# Mutations in a minibinder against a WbuC family cupin fold metalloprotein

The target was a WbuC family cupin fold metalloprotein from Gammaproteobacteria.

Target sequence: MIWINHAAPGTYVRPHRHPHTFELLLPLRGRFVVLNFDDRGTVTHRAILGETCTVLEMAAGTWHAVLSLDTGGIIFEVKHGGYQPVAADDYAHWAPAEGEPGTTELMAWYAQAQVGDSTFAV

Starting minibinder sequence: SRRRYEEDERALAALDAELEERYGGPVDARLVVFDDFDEDELTPEERARILENLGTNALRVVMARLASR

Predicted complex (target, then binder):
């Protein structure tokens, strides 16, 4: 089933993973930073969809976050196995939940974060 | 508009049917629209390019990835 989801301006989605399926991301309009993380929240991969990257596949269980860079961006995303909600343990514990303090700062950090960076202070 | 809305729904339904038929099982496919952007603000030409990209490039890439499993 193809669904249309609308993300409100400044919408934060907690970094998460899908243990049961890969995820394909294809930019249809605009540019996006896509970050992958290890279990501790260190960036393991960075891509800019809609600029130099026209398709991204993330393996099952990959922690990820997406930041839209342009107004009115559109991504097509595909997962195998039909809709499954994200389990509580599949949201990143090192990132704030939706509505908690720090989400705006984290999204700003996504724009600049590079492979090897982490949101945690040592 | 209502007429443009119905055309988009038919195009998406055709893509959805093709995905399910080719894979023989359910897929979760989504268009994520950011910043409360109203698709009605797209020109007919922009909308046609997005739908063509879905039908030509996105579908081809998805089919290739699922088939290689």
């Amino acid at each position: 089933m193809i669904w249309i989801n609308h993300a409100a301006p400044g919408t934060y989605v907690r970094p998460h993973r899908h243990p049961h399926t890969f995820e394909l991301l294809l930019p249809l309009r605009g540019r996006f930073v896509v970050l992958n993380f290890d279990d501790r929240g260190t960036v393991t991969h960075r891509a800019i969809l809609g600029e130099t990257c026209t398709v991204l596949e993330m393996a099952a269980g990959t922690w990820h976050a997406v930041l839209s860079l342009d107004t009115g961006g559109i991504i097509f995303e595909v997962k195998h196995g039909g809709y499954q909600p994200v389990a509580a343990d599949d949201y990143a514990h090192w990132a704030p939940a939706e509505g908690e303090p720090g989400t705006t700062e984290l999204m700003a950090w996504y724009a600049q974060a590079q492979v090897g960076d982490s949101t945690f202070a040592v | 508009s209502r007429r443009r809305y119905e055309e988009d729904e038919r195009a998406l339904a055709a893509l959805d049917a093709e995905l399910e038929e080719r894979y023989g099982g359910p897929v979760d496919a989504r268009l994520v629209v950011f910043d409360d952007f109203d698709e009605d603000e797209l020109t007919p030409e922009e909308r046609a390019r997005i739908l063509e990209n879905l039908g030509t490039n996105a579908l081809r890439v998805v089919m290739a990835r699922l088939a290689s499993r």

All structures and binding effects described here were predicted by computation, not measured.

## D28N

The first candidate carried D28N. Binder D28, in the strand, formed a backbone hydrogen bond and a salt bridge with target K79 and lay against G82 and Y83. Computationally, the candidate bound unfavorably compared with the baseline (the best design so far, here the starting one). It had no reliable pose, but losing the charge that paired with K79 was a plausible cost in this setting.

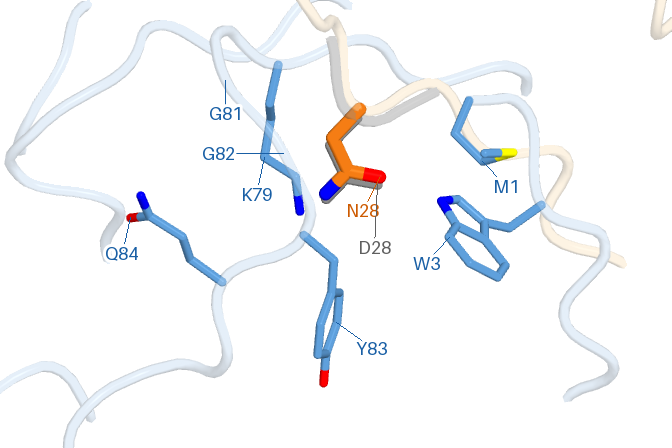
D28N near target K79, G82 and Y83, with the old side chain in gray, the new one in orange and target residues in blue. Here and below, any dashes link polar atoms that lie close in one sampled model; the description keeps to bonds found in a majority of the models.

## A29P

Binder A29, also in the strand, contacted target I2 and F76 and made a backbone hydrogen bond with W3. Under A29P, predicted affinity fell sharply. The complex could not be modelled with confidence. Proline lacks an amide hydrogen and restricts the backbone, so it probably disrupted strand pairing.

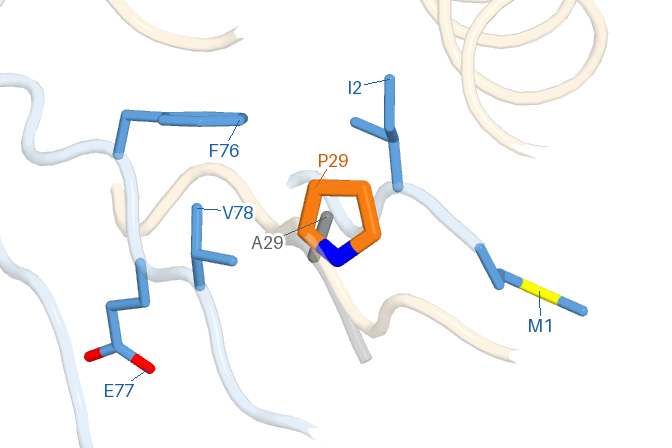
A29P beside target I2, F76 and V78.

## R30H, L31M and D35L

Binder R30 touched target W3, E77 and Y83 and hydrogen-bonded to N5. Binder L31 paired with the target backbone at W3 and N5 and contacted I4 and F76, while loop residue D35 met target A7 and P9. For the R30H, L31M and D35L variant, the modelled interface bound worse. Its geometry was uncertain, and no mutation could be singled out.

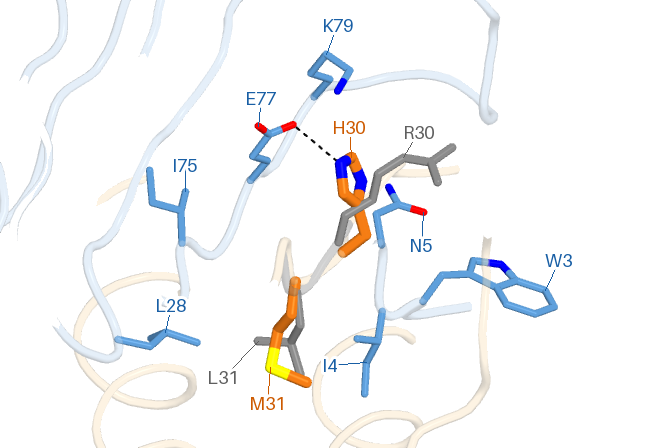
R30H and L31M among target W3, I4, N5 and E77.

## V27I and R69K

Binder V27 made a backbone hydrogen bond with target M1, and the binder's terminal R69 rested on target F22. The pair V27I and R69K impaired predicted binding. No dependable structure emerged, and the earlier contacts did not explain why such conservative mutations were costly.

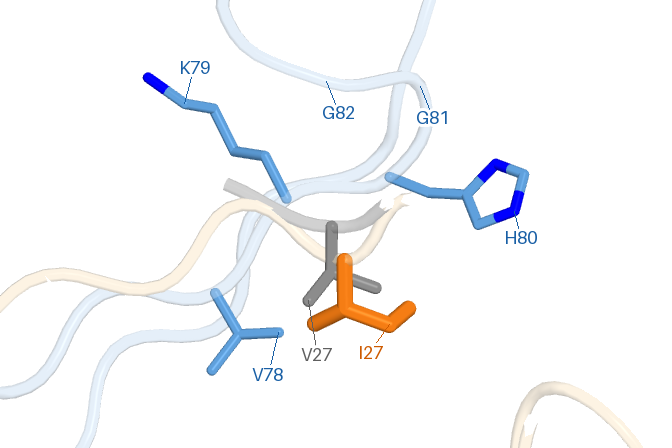
V27I near target V78, K79 and H80.

## D35F

Binder D35 hydrogen-bonded through its backbone to target A7 and touched P9. Adding D35F was expected to weaken binding. The placement of the phenylalanine was unresolved. With leucine here also part of a losing candidate, this loop position may have suited a small polar residue better than a large hydrophobic one.

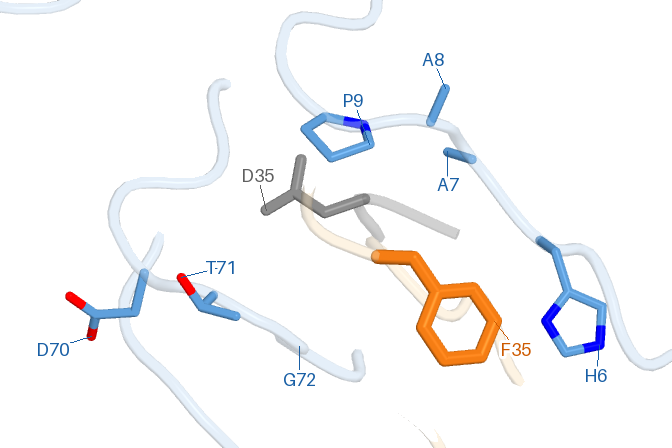
D35F near target A7, P9, T71 and G72.

## V27S and L54M

Binder V27 paired with the backbone of target M1, and L54, in the binder's second helix, contacted target L28 and F76. Under V27S and L54M, computed affinity moved steeply downward, and the pose was uncertain. Serine favors strands less than valine does, and methionine is more flexible than leucine; either could have contributed.

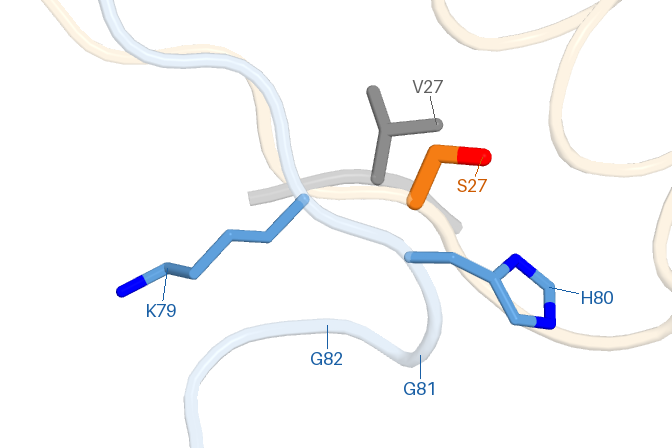
V27S near target K79, H80 and G81.

## F37Y and V62I

Binder F37, in a loop, lay against target R29 and G72, and V62, in the second helix, against target L24 and V78. Computationally, the binder carrying F37Y and V62I bound less favorably than the baseline. Both mutations added bulk, but without a trustworthy model, crowding remained only a guess.

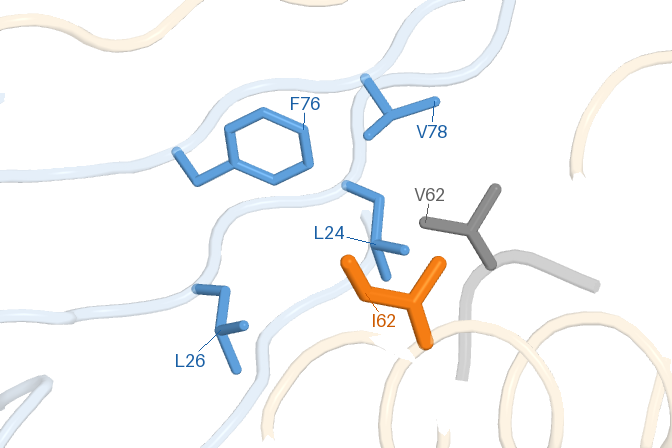
V62I facing target L24, L26, F76 and V78.

## D16F and A58R

Binder D16, in the first helix, touched target M1 and I2 and hydrogen-bonded to their backbone. Binder A58, in the second helix, contacted target F76. Under D16F and A58R, predicted affinity went up, and this candidate became the baseline.

F16 now lay against target V78, and R58 hydrogen-bonded to the backbone of target P27. The pose also shifted: binder L12 reached target F76, and binder L19 reached F22 and V78, while binder P26, D28 and D35 lost their packing against target G81, Y83 and P9, respectively. Replacing a charge with an aromatic ring plausibly let the first helix settle on this hydrophobic surface, although neither mutation was tested alone.

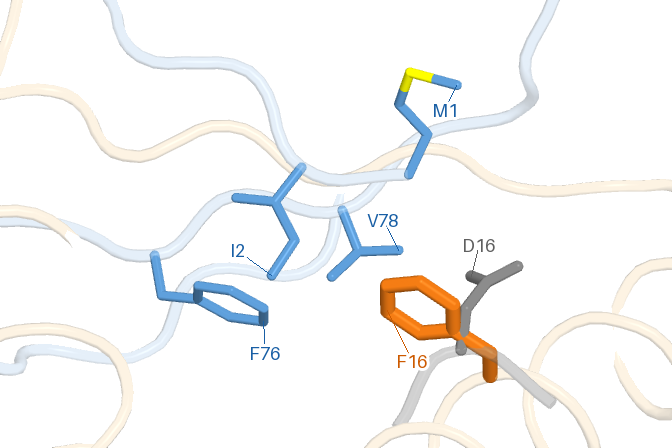
D16F near target M1, I2, F76 and V78, with the old binder laid onto the new pose.

## V27M

In the new baseline, binder V27 nestled against target F22, V78 and K79. For the V27M variant, the interface was predicted to bind far worse. No clear pose was obtained. The site probably required the compact shape of valine, consistent with the earlier losses by candidates containing isoleucine or serine here.

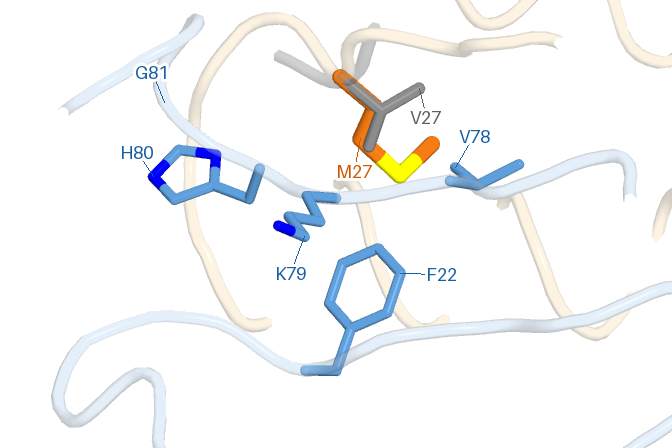
V27M beside target F22, V78 and K79.

## V27M, D28N and R58A

Binder V27 contacted target F22, V78 and K79. Binder D28 paired with the backbone of target K79 and touched G81, and binder R58 bonded to the backbone of target P27. Together, V27M, D28N and R58A severely impaired computed binding and left the pose undefined. V27M alone had caused a large loss, so the result said little about the other mutations.

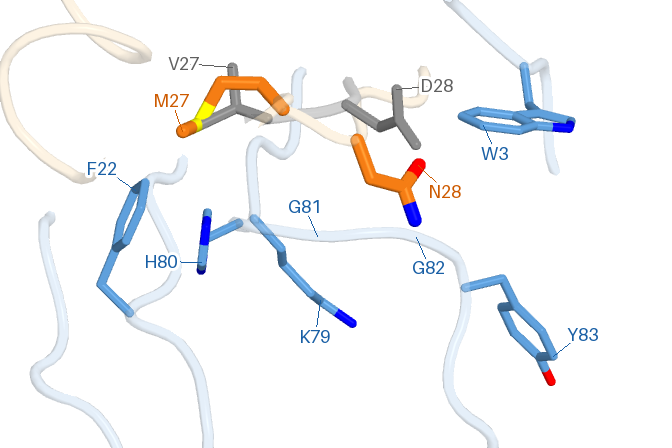
V27M and D28N near target F22, K79 and G81.

## R47Y

Binder R47, in the second helix, only grazed target I2 and I4. Adding R47Y was expected to make little difference to binding, and the mutation was not kept. The tyrosine rested on target I2, but this peripheral contact apparently offered no net benefit.

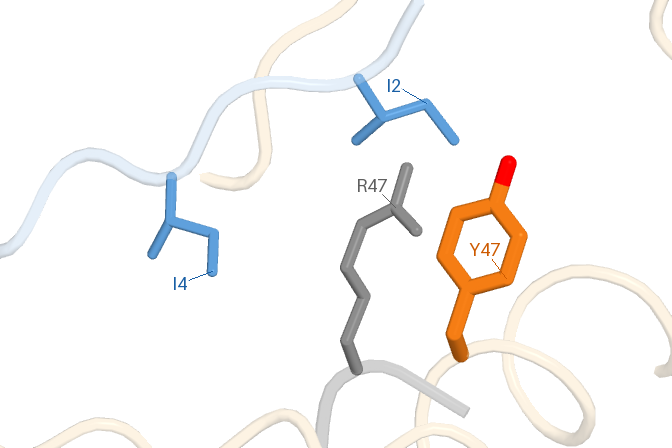
R47Y beside target I2 and I4.

## V27M, D28N and M63E

Binder V27 and D28 lay along the target surface formed by F22, V78, K79 and G81, whereas M63, in the second helix, had no persistent target contact. Under V27M, D28N and M63E, modelled affinity dropped far below the baseline. The structure was again unreliable, and V27M was a sufficient explanation.

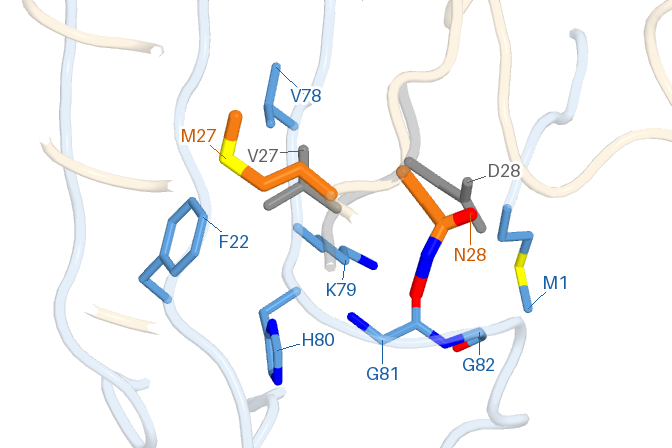
V27M and D28N near target F22, V78, K79 and G81.

## V27F

V27F placed an aromatic ring at the binder position that contacted target F22, V78 and K79. Computationally, this candidate bound far less favorably than the baseline. It could not be placed with confidence, but the ring was probably too large for a site fitted to valine.

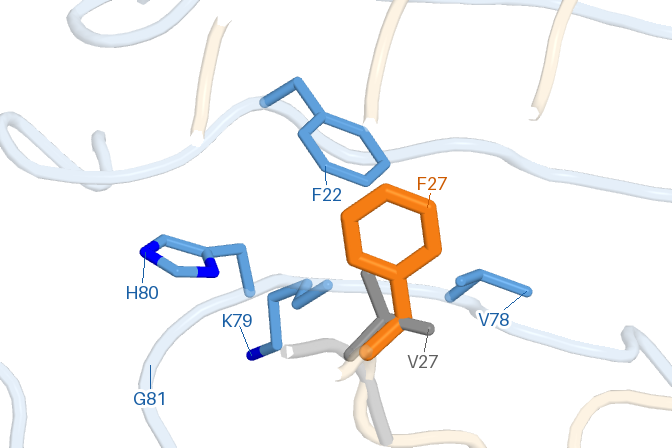
V27F beside target F22, V78 and K79.

## F16R, R30K and R47N

Binder F16 contacted target V78. Binder R30 rested on target W3, paired with the backbone of E77 and sat near the like charge of K79, while binder R47 skimmed target I2 and I4. Under F16R, R30K and R47N, predicted affinity fell steeply, with no settled pose. A charge facing hydrophobic V78 was a likely cause, though the other mutations could not be excluded.

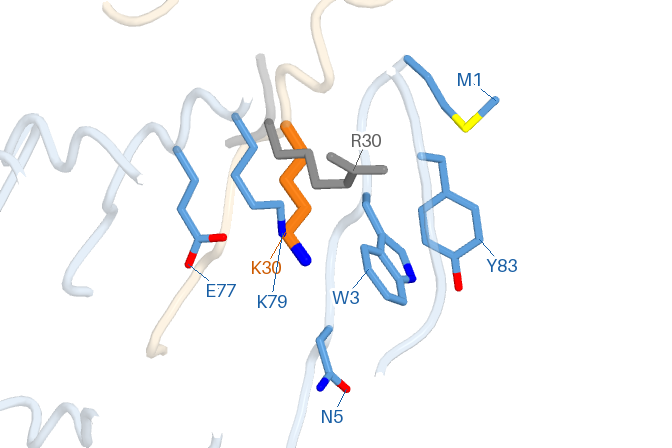
R30K among target W3, E77 and K79.

## V27I, A29I and L31P

Binder V27 contacted target F22, V78 and K79. Binder A29 and L31 both touched target F76 and hydrogen-bonded along the backbone of M1, W3 and N5, with L31 also against I2 and I4. For the V27I, A29I and L31P variant, the modelled interface bound much worse. The arrangement was unresolved. Proline could have broken the strand pairing, and either isoleucine could have crowded its site.

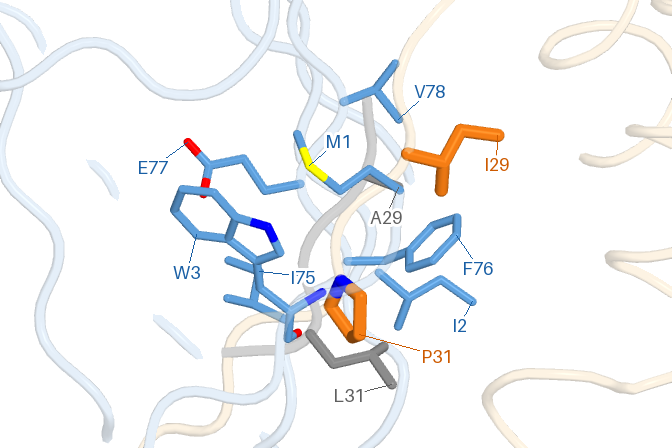
A29I and L31P near target I2, W3, F76 and E77.

## D28N, R58A and M63E

Binder D28 paired with the backbone of target K79 and touched G81. Binder R58 bonded to the backbone of target P27, and binder M63 made no lasting target contact. The combination of D28N, R58A and M63E improved predicted binding and became the baseline.

N28 kept its contacts and added a hydrogen bond to the backbone of target G81. A58 only brushed target L26, and E63 stayed off the interface. Binder E46 gained a salt bridge with target R29, and binder D35 and N53 bonded to the backbone of target G72 and L28, respectively. Binder P26 and F34 lost backbone bonds to target G81 and G72, and binder F37 stopped packing against target H6.

Unlike the starting design, the preceding baseline had no salt bridge at binder D28, which may explain why asparagine was now acceptable. No individual mutation could be credited, but the arginine at 58 proved dispensable in this combination.

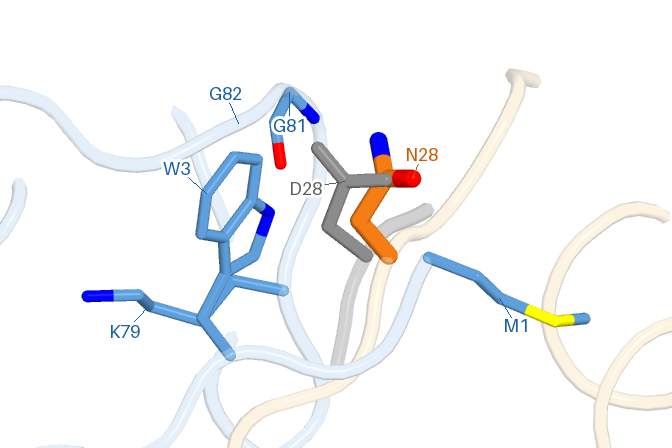
D28N near target K79, G81 and G82.

## V33L

Binder V33, in the strand, paired with the backbone of target N5 and A7 and touched H6. Adding V33L was expected to tighten binding, and the mutation was carried into the baseline. Leucine preserved these contacts and also reached target I4 and I74. Its longer side chain probably filled hydrophobic space that valine had left open.

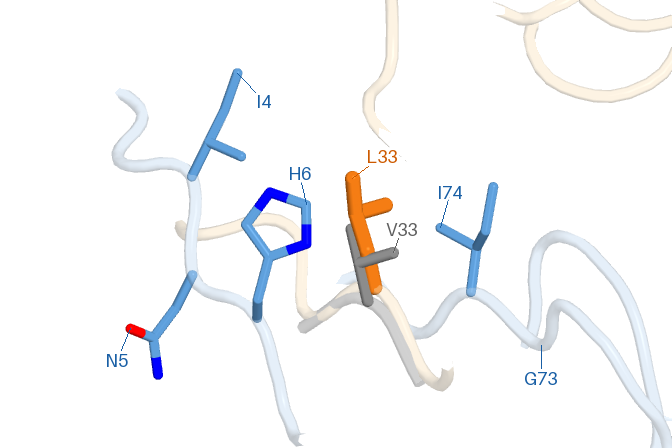
V33L among target I4, H6 and I74.

## Y23Q, A29L and E46N

Binder Y23, in the first helix, contacted target F22 and hydrogen-bonded to E57 and H80. Binder A29 paired with target M1 and W3 and faced F76, and binder E46 formed a salt bridge with target R29. Under Y23Q, A29L and E46N, computed affinity moved sharply downward, and no credible pose remained. The lost ring, added bulk at 29 and missing salt bridge were all possible causes.

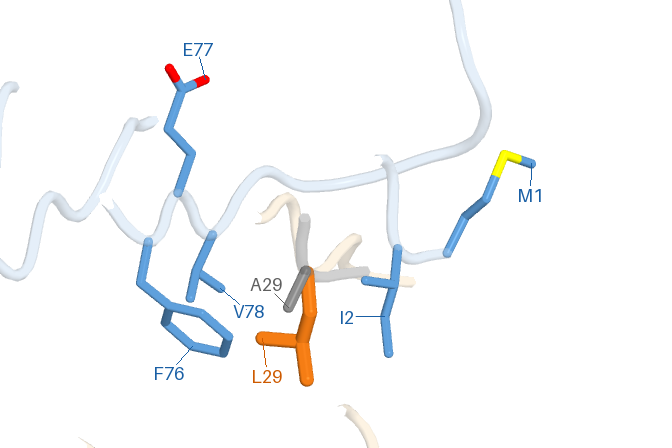
A29L facing target I2, F76 and V78.

## The resulting design

The best design was the V33L candidate, which differed from the start by D16F, D28N, V33L and M63E. Its interface was modelled with confidence, and its predicted binding was far better than that of the starting design.

Final sequence: SRRRYEEDERALAALFAELEERYGGPVNARLVLFDDFDEDELTPEERARILENLGTNALRVVEARLASR

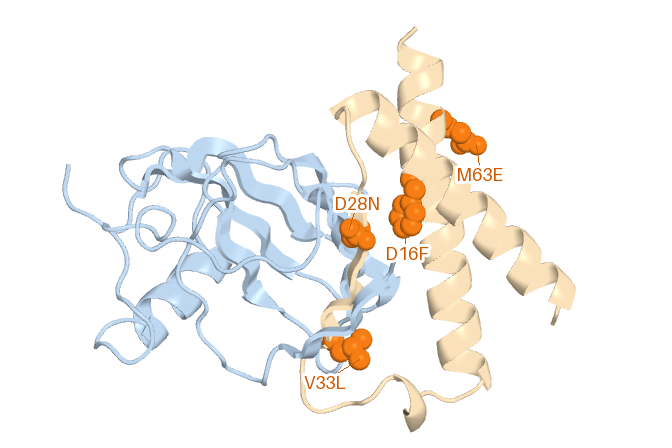
The final complex, with the target in pale blue, the binder in pale orange and side chains that differ from the start as orange spheres.

## What the predictions favored

The predictions favored a binder strand spanning positions 27 to 34, hydrogen-bonded to target M1–A7 on one side and G73–K79 on the other. Its side chains needed closely matched sizes: valine at 27 against target F22 and V78, alanine at 29 and leucine at 31 against F76, and leucine at 33 reaching I4 and I74. The best design also kept binder R30 on target W3 and binder F34 on target F32 and I75. Position 28 appeared to depend on the pose, with aspartate preferred when it could pair with target K79 and asparagine acceptable otherwise.

Around the strand, the favored design covered target F22, L24, F76 and V78 with hydrophobic residues from the first helix, including binder L12, L15, F16 and L19. Binder I50 and L54 covered target L28. Binder Y23 bonded to target E57, and binder E46 paired with target R29, although neither was tested alone.

The predictions argued against proline in the strand, replacing V27, enlarging A29, a charge at 16 and a large hydrophobic residue at 35, though several of these lessons rested on combined mutations. An added peripheral contact at binder position 47 brought no predicted gain.